Q: The target is a YbaB/EbfC DNA-binding family protein from Amycolatopsis: MDGQIQYREFASALRGFRKTLTGIEATADSPGGLVRATTDAHGRLLELELDRRIYRATDSRALAATIAMTVHAAAEAARAEIERIAGELFSR

The starting nanobody, numbered sequentially, is: QVQLVESGGGLVQAGGSLRLSCAASGFSISRWIMYWYRQAPGKEREWVAAINPSGSYTEYADSVKGRFTISRDNAKNTVYLQMNSLKPEDTAVYYCYVYIDDEYWGQGTQVTVSA

Co-folded model of the target and the binder:
């Protein structure tokens, strides 16, 4: 009886932990706040926000580069959070 | 007083190389995406390259990819553009650029590539 209760609590904690890792998202802003991107750790773009000041940009290629860099930064942040959580789990 | 000052331009033969520098003052470049643009006579200013704050990620216009390399030294508050395999089509005034609360442009440095 006690072993099954402990197993259920352990299994529930594992499911919660796994869901936490698979649900990690991170948000990054471009310097100046023109672009905000949210991704998962695989770099899947989940949200993209563009400030109306983007219409003052000199050309679309510069904006595209800024967006790509911001998406990349969000993905790096999500991966770093996964690594931080994994490090805490295995270090005591 | 944000200021960007480019240097390193000059006259070079086709196939040659130049390294441009952009010295920044009045702000720290370490938090900002930095850009290079160029403008040939009679043409619109065009984007050339961009580099993220840490220097780990770069993007290039198709016309310069593989030949030009953007880099930064945040400790020296300076951005660089290494230009290799130069072509006459690369002849232009090259500008350093940043967006903080507004656009900031350097005064530019002339690059002339002779056949």
């Amino acid at each position: 009886m006690d072993g099954q209760i402990q197993y259920r609590e352990f299994a529930s904690a594992l499911r919660g932990f796994r869901k936490t890792l698979t649900g990690i998202e991170a948000t990054a802003d471009s310097p100046g706040g023109l672009v905000r991107a949210t991704t998962d750790a695989h770099g899947r773009l989940l949200e993209l926000e563009l400030d109306r000041r983007i219409y003052r940009a000199t050309d679309s290629r510069a904006l595209a580069a800024t967006i790509a860099m911001t998406v990349h930064a969000a993905a790096e942040a999500a991966r770093a959070e996964i690594e931080r959580i994994a490090g805490e789990l295995f270090s005591r | 007083q944000v200021q960007l000052v480019e240097s390193g331009g000059g006259l070079v033969q086709a196939g040659g190389s130049l390294r441009l520098s952009c010295a920044a003052s009045g702000f720290s470049i370490s938090r900002w995406i930095m850009y290079w643009y160029r403008q040939a006579p009679g043409k619109e200013r065009e984007w050339v390259a961009a580099i993220n704050p840490s220097g780990s990620y770069t993007e290039y216009a198709d016309s310069v990819k593989g030949r030009f390399t953007i880099s930064r030294d945040n400790a020296k508050n300076t951005v660089y553009l290494q230009m290799n395999s130069l072509k006459p089509e690369d002849t232009a005034v090259y500008y350093c650029y940043v967006y903080i609360d507004d656009e900031y442009w350097g005064q530019g440095t002339q690059v002339t590539v002779s056949a």

A: All structures and binding changes here are computational predictions, not observations.

Q: The first step mutates binder asparagine 52 to tyrosine in CDR2. The starting design has no reliable pose, so its contacts are unknown. Keep, cut, or indifferent?

A: Cut; predicted binding worsens. The pose remains uncertain, so contacts cannot explain why.

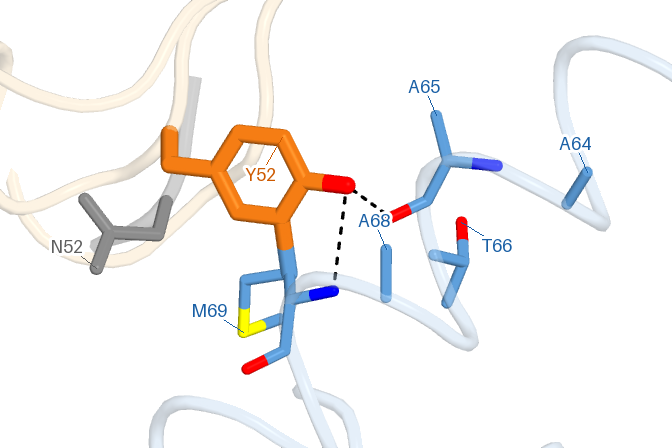
Asparagine 52 (gray) to tyrosine (orange), with target residues including Ala65, Thr66 and Met69 in blue. In every panel, a dashed line is a polar contact in that particular model; the description keeps to bonds found in a majority of the models.

Q: Is binding enhanced by mutating aspartate 101 to asparagine in CDR3, again with no known contacts?

A: No, it is predicted to be essentially unaltered. Removing this charge leaves the pose unresolved.

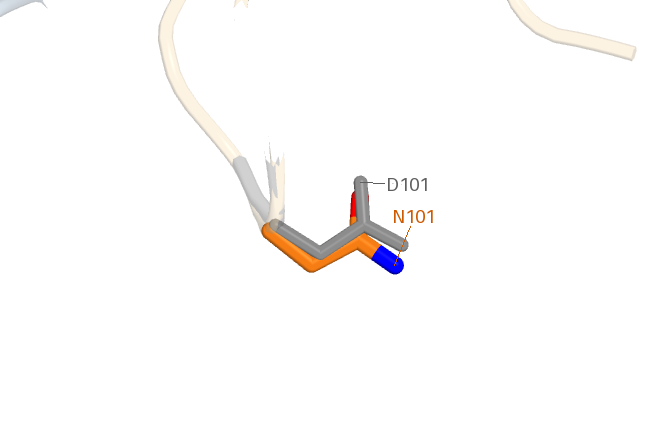
Aspartate 101 to asparagine, with no target residue close enough to draw.

Q: Could tyrosine 97 to asparagine, in the same unplaced CDR3, give a tighter hold?

A: Yes, a far tighter predicted hold, and this becomes the working design. A credible pose appears, although Asn97 makes no consistent target contact. Perhaps the bulky ring obstructs docking or favors another loop shape.

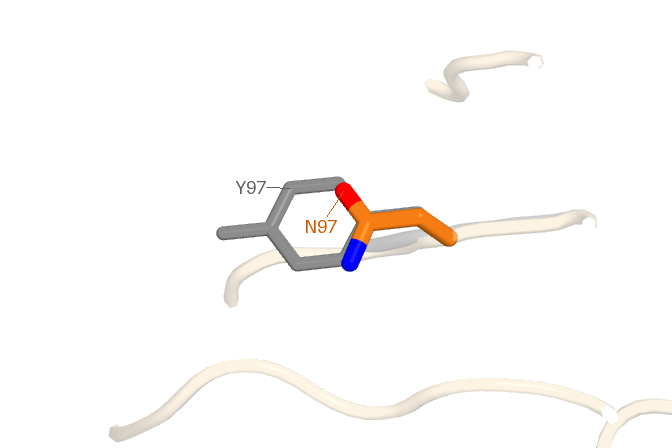
Tyrosine 97 to asparagine, with no target residue within drawing range.

Q: Binder Asn52 now grazes target Met69. What does asparagine 52 to serine do to the strength of the complex?

A: It weakens it greatly in the model. The pose becomes unreliable, which so slight a contact hardly explains.

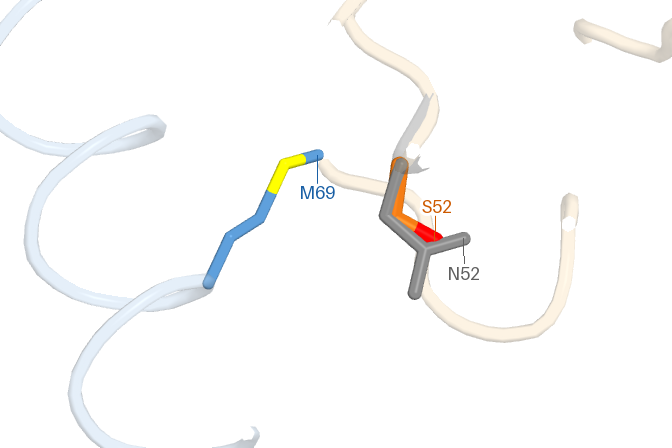
Asparagine 52 to serine, overlaid on the earlier pose beside target Met69.

Q: In CDR1, Ile33 rests against target Pro31 and Met69. Does isoleucine 33 to alanine improve complementarity?

A: No, predicted binding worsens sharply. The pose shifts, and Ala33 retains only Met69. Binder Trp32 loses Pro31, binder Tyr35 trades target Ala62 and a hydrogen bond to Thr66 for Pro31 and Met69, and binder Asn52 gains a hydrogen bond to target Glu76. The gains apparently fail to cover the losses.

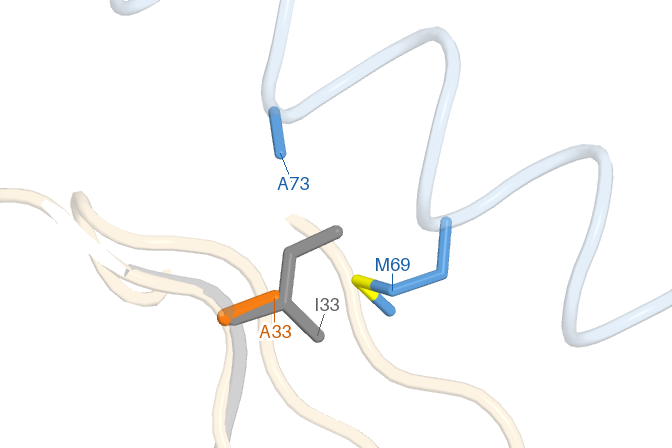
Isoleucine 33 to alanine, near target Met69 and Ala73.

Q: Is the interaction likely to be reinforced by combining isoleucine 33 to alanine with asparagine 52 to serine? Both old residues touch target Met69, and the isoleucine also meets Pro31.

A: Yes, reinforcement is predicted, and both mutations join the working design, though each is harmful alone. The pose shifts with the same CDR1 contact changes as before. Binder Ser52 hydrogen-bonds to target Glu76, and binder Pro53 meets target Ala73. Alanine plausibly permits a new seating against the helix, which the shorter serine suits better than asparagine.

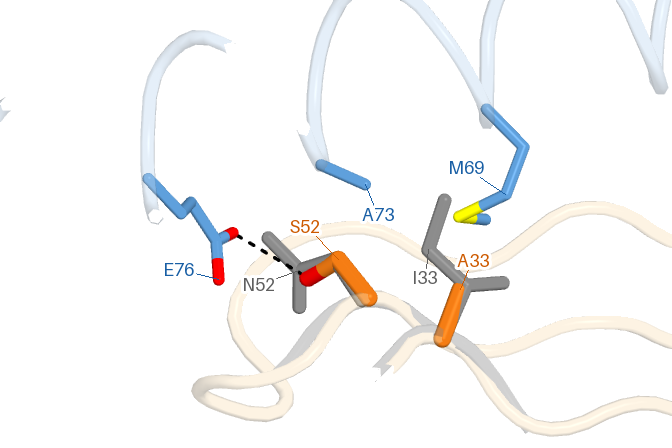
Isoleucine 33 to alanine and asparagine 52 to serine, with target Met69, Ala73 and Glu76.

Q: CDR2's Tyr57 lies against target Ala68, Met69 and His72, while CDR3's Tyr99 covers the target loop from Asp29 to Gly33. Give me a call on tyrosine 57 to tryptophan plus tyrosine 99 to alanine.

A: Cut; computed binding is much worse. Trp57 loses Ala68, and Ala99 reaches only Pro31. A methyl group cannot cover a loop as a ring does, which is a likely cause, but neither mutation is isolated.

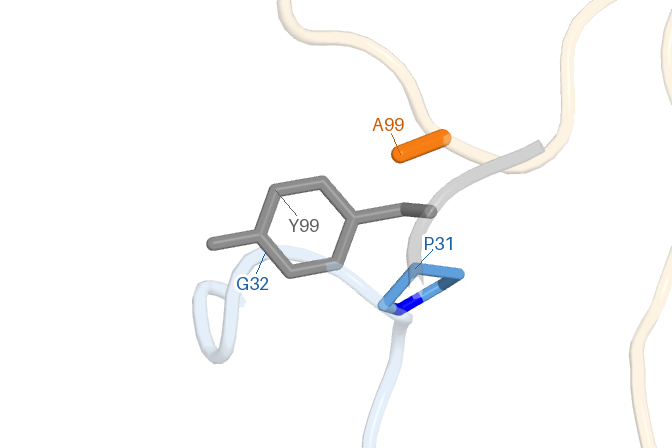
Tyrosine 99 to alanine, with target Pro31 and Gly32.

Q: CDR2's Thr58 brushes target Met69, and binder Asn97 now sits against target Pro31. Is binding enhanced by threonine 58 to glutamate with asparagine 97 to serine?

A: No, it is greatly diminished in the prediction. Glu58 still brushes Met69, and binder Glu59 gains contact with it, but Ser97 lets go of Pro31 and binder Tyr60 loses its backbone hydrogen bond to target Arg61. Either loss could matter.

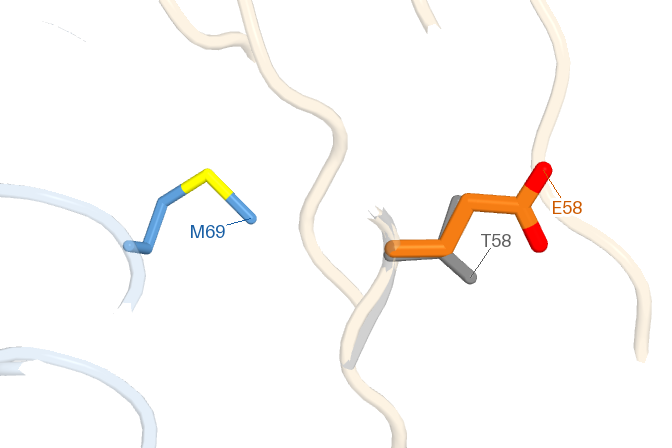
Threonine 58 to glutamate, beside target Met69.

Q: CDR3's Glu103 touches target Pro31 and hydrogen-bonds to the Gly32 backbone. Could glutamate 103 to isoleucine tighten the hold?

A: No, the modelled hold is looser. Ile103 keeps the Pro31 contact, but its hydrocarbon side chain cannot accept the hydrogen bond, which probably explains the decline.

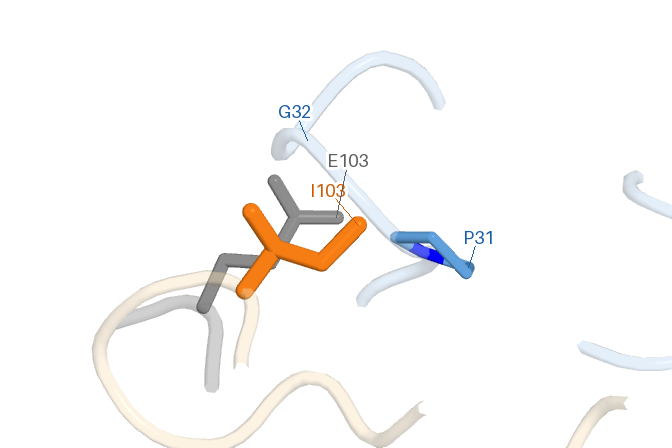
Glutamate 103 to isoleucine, with target Pro31 and Gly32.

Q: CDR2's Pro53 nestles against target Ala73 and Glu76. What does proline 53 to arginine do to the complex?

A: It is predicted to weaken it severely, leaving no dependable pose. Arginine may be too large this near the helix, and proline's rigidity may help shape CDR2.

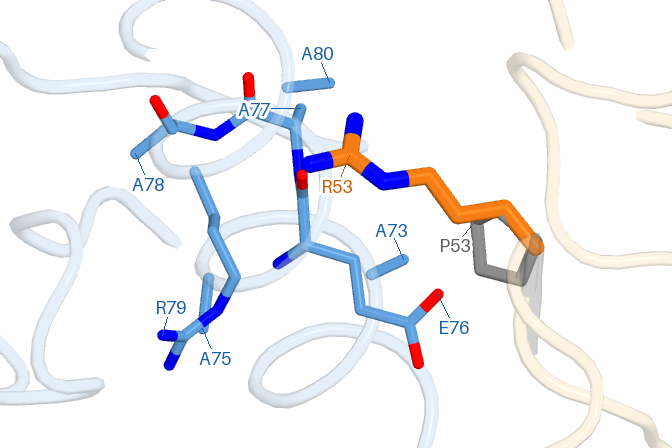
Proline 53 to arginine, overlaid on the earlier pose near target Ala73, Glu76 and Ala77.

Q: CDR2's Glu59 forms a salt bridge with target Arg61 and touches Ala65, while binder Glu103 holds target Pro31 and Gly32. Does glutamate 59 to aspartate with glutamate 103 to aspartate improve complementarity?

A: Yes, predicted binding improves, and both enter the working design. Asp59 keeps the salt bridge but leaves Ala65, and Asp103 keeps both its contacts. Shorter acids may sacrifice less freedom in making the same bonds, though neither can be credited separately.

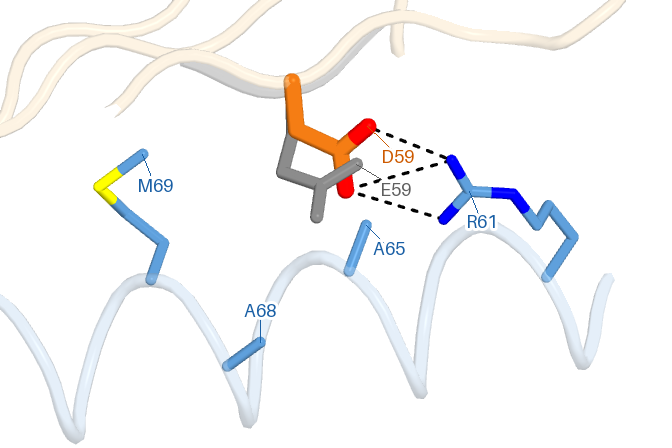
Glutamate 59 to aspartate, with target residues including Arg61 and Ala65.

Q: CDR2's Ser56 hydrogen-bonds to target Glu76, and binder Tyr99 still spans the target loop. Is serine 56 to glycine with tyrosine 99 to leucine likely to reinforce the interaction?

A: No, it is expected to be badly undermined, and the pose turns uncertain. Losing the serine hydroxyl, the flat aromatic ring, or both could be responsible.

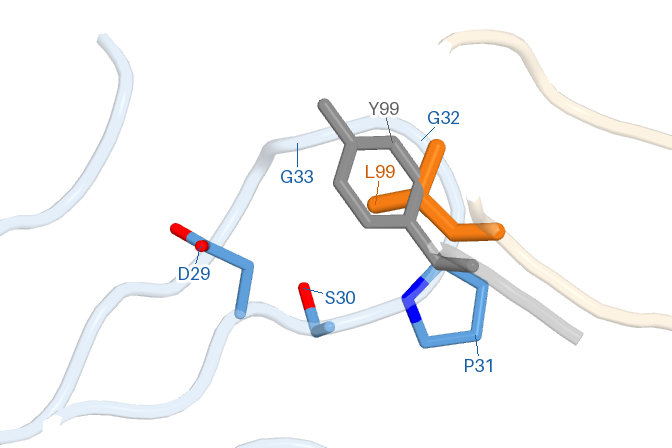
Tyrosine 99 to leucine, with target Asp29 through Gly33.

Q: Binder Ser52 also hydrogen-bonds to target Glu76. Reverting serine 52 to asparagine: keep, cut, or indifferent?

A: Cut; predicted binding falls steeply. Asn52 still bonds to Glu76 and binder Pro53 gains contact with it, but binder Ser56 loses its bond. The larger amide seems to disturb the arrangement around that carboxylate, consistent with Ala33 needing serine here.

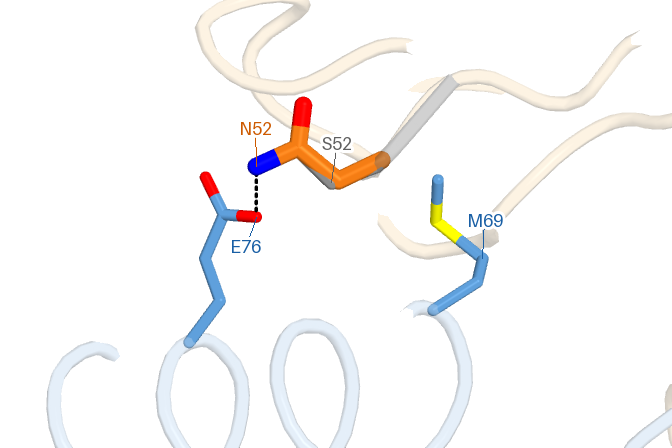
Serine 52 to asparagine, with target Met69 and Glu76.

Q: CDR1's Tyr35 contacts target Pro31 and Met69, and binder Asp103 touches Pro31 and bonds to the target's Gly32 backbone. Is binding enhanced by tyrosine 35 to phenylalanine with aspartate 103 to methionine?

A: No, computed binding is much diminished, with no trustworthy pose. Methionine lacks the carboxylate, as isoleucine does in the earlier step there, but the missing tyrosine hydroxyl may also matter.

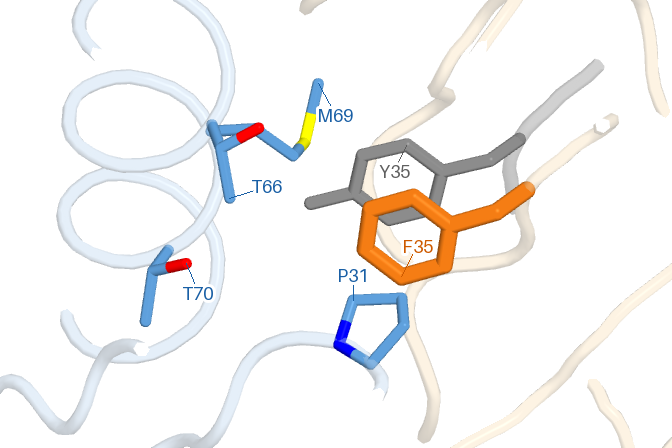
Tyrosine 35 to phenylalanine, with target Pro31, Thr66, Met69 and Thr70.

Q: CDR2's Ser54 hydrogen-bonds to target Glu76 through both backbone and side chain, and binder Tyr99 lies along the target loop. Could serine 54 to arginine with tyrosine 99 to serine give a tighter hold?

A: No, the predicted hold is far looser, and the binder cannot be placed reliably. Arginine might crowd Glu76 despite its attractive charge, and serine offers the loop little surface. Their effects cannot be separated.

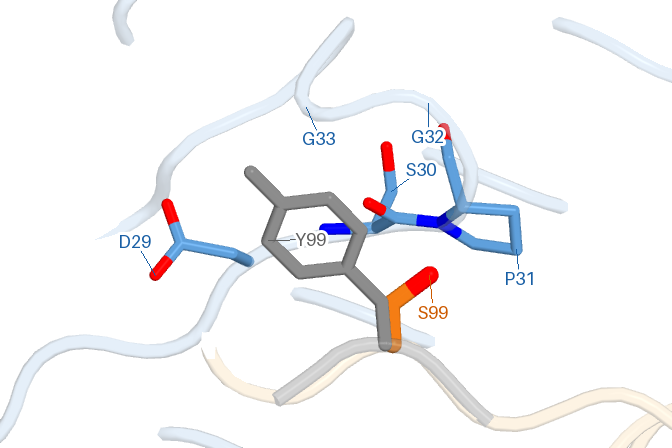
Tyrosine 99 to serine, overlaid on the earlier pose beside target Asp29 through Gly33.

Q: Starting from those same two bonds to target Glu76, what does serine 54 to threonine do to the strength of the complex?

A: Nothing notable is predicted, so serine stays. Thr54 keeps both bonds and adds some packing against Glu76, suggesting that the shared hydroxyl matters more than the extra methyl.

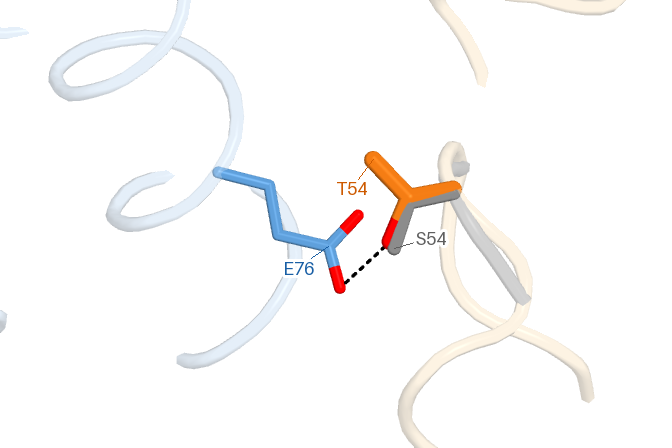
Serine 54 to threonine, beside target Glu76.

Q: Which design is best overall?

A: The one carrying isoleucine 33 to alanine, asparagine 52 to serine, glutamate 59 to aspartate, tyrosine 97 to asparagine and glutamate 103 to aspartate. It has a confidently modelled interface and far better predicted binding than the start.

Its sequence is: QVQLVESGGGLVQAGGSLRLSCAASGFSISRWAMYWYRQAPGKEREWVAAISPSGSYTDYADSVKGRFTISRDNAKNTVYLQMNSLKPEDTAVYYCNVYIDDDYWGQGTQVTVSA

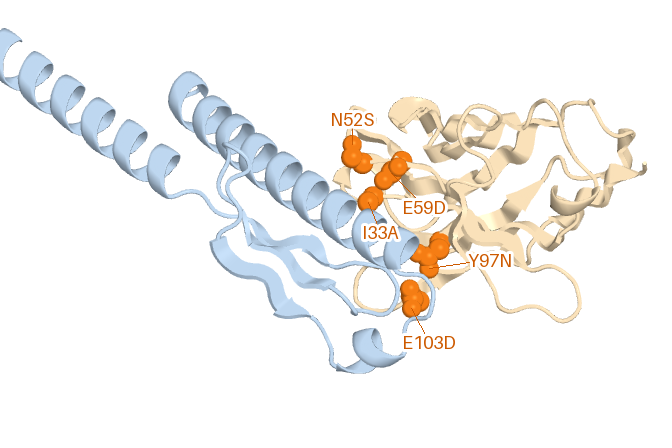
The final complex, with the target pale blue, the binder pale orange and the mutated side chains as orange spheres.

Q: What does this target want from a binder?

A: At the target loop around Pro31, the predictions favor broad packing from binder Tyr99, supported by Tyr35, Tyr37 and Asn97, with an acid at 103 to accept the hydrogen bond from target Gly32.

Along the helix, they favor surrounding target Met69 with the binder's small Ala33 and Ala50 and aromatic Tyr35 and Tyr57, while framework Trp47 covers target Ala62 and Ala65. Target Glu76 suits small hydroxyl side chains at binder 52, 54 and 56, with binder Pro53 against target Ala73. Target Arg61 pairs with binder Asp59, Asp62 and the Tyr60 backbone, although binder Lys65 puts a like charge nearby.

The predictions disfavor tyrosine at binder 97, arginine at 53 and hydrophobic side chains at 103. Every replacement of Tyr99 fares badly, though always alongside another mutation. Ala33 and Ser52 are favored as a pair, so avoid introducing either alone.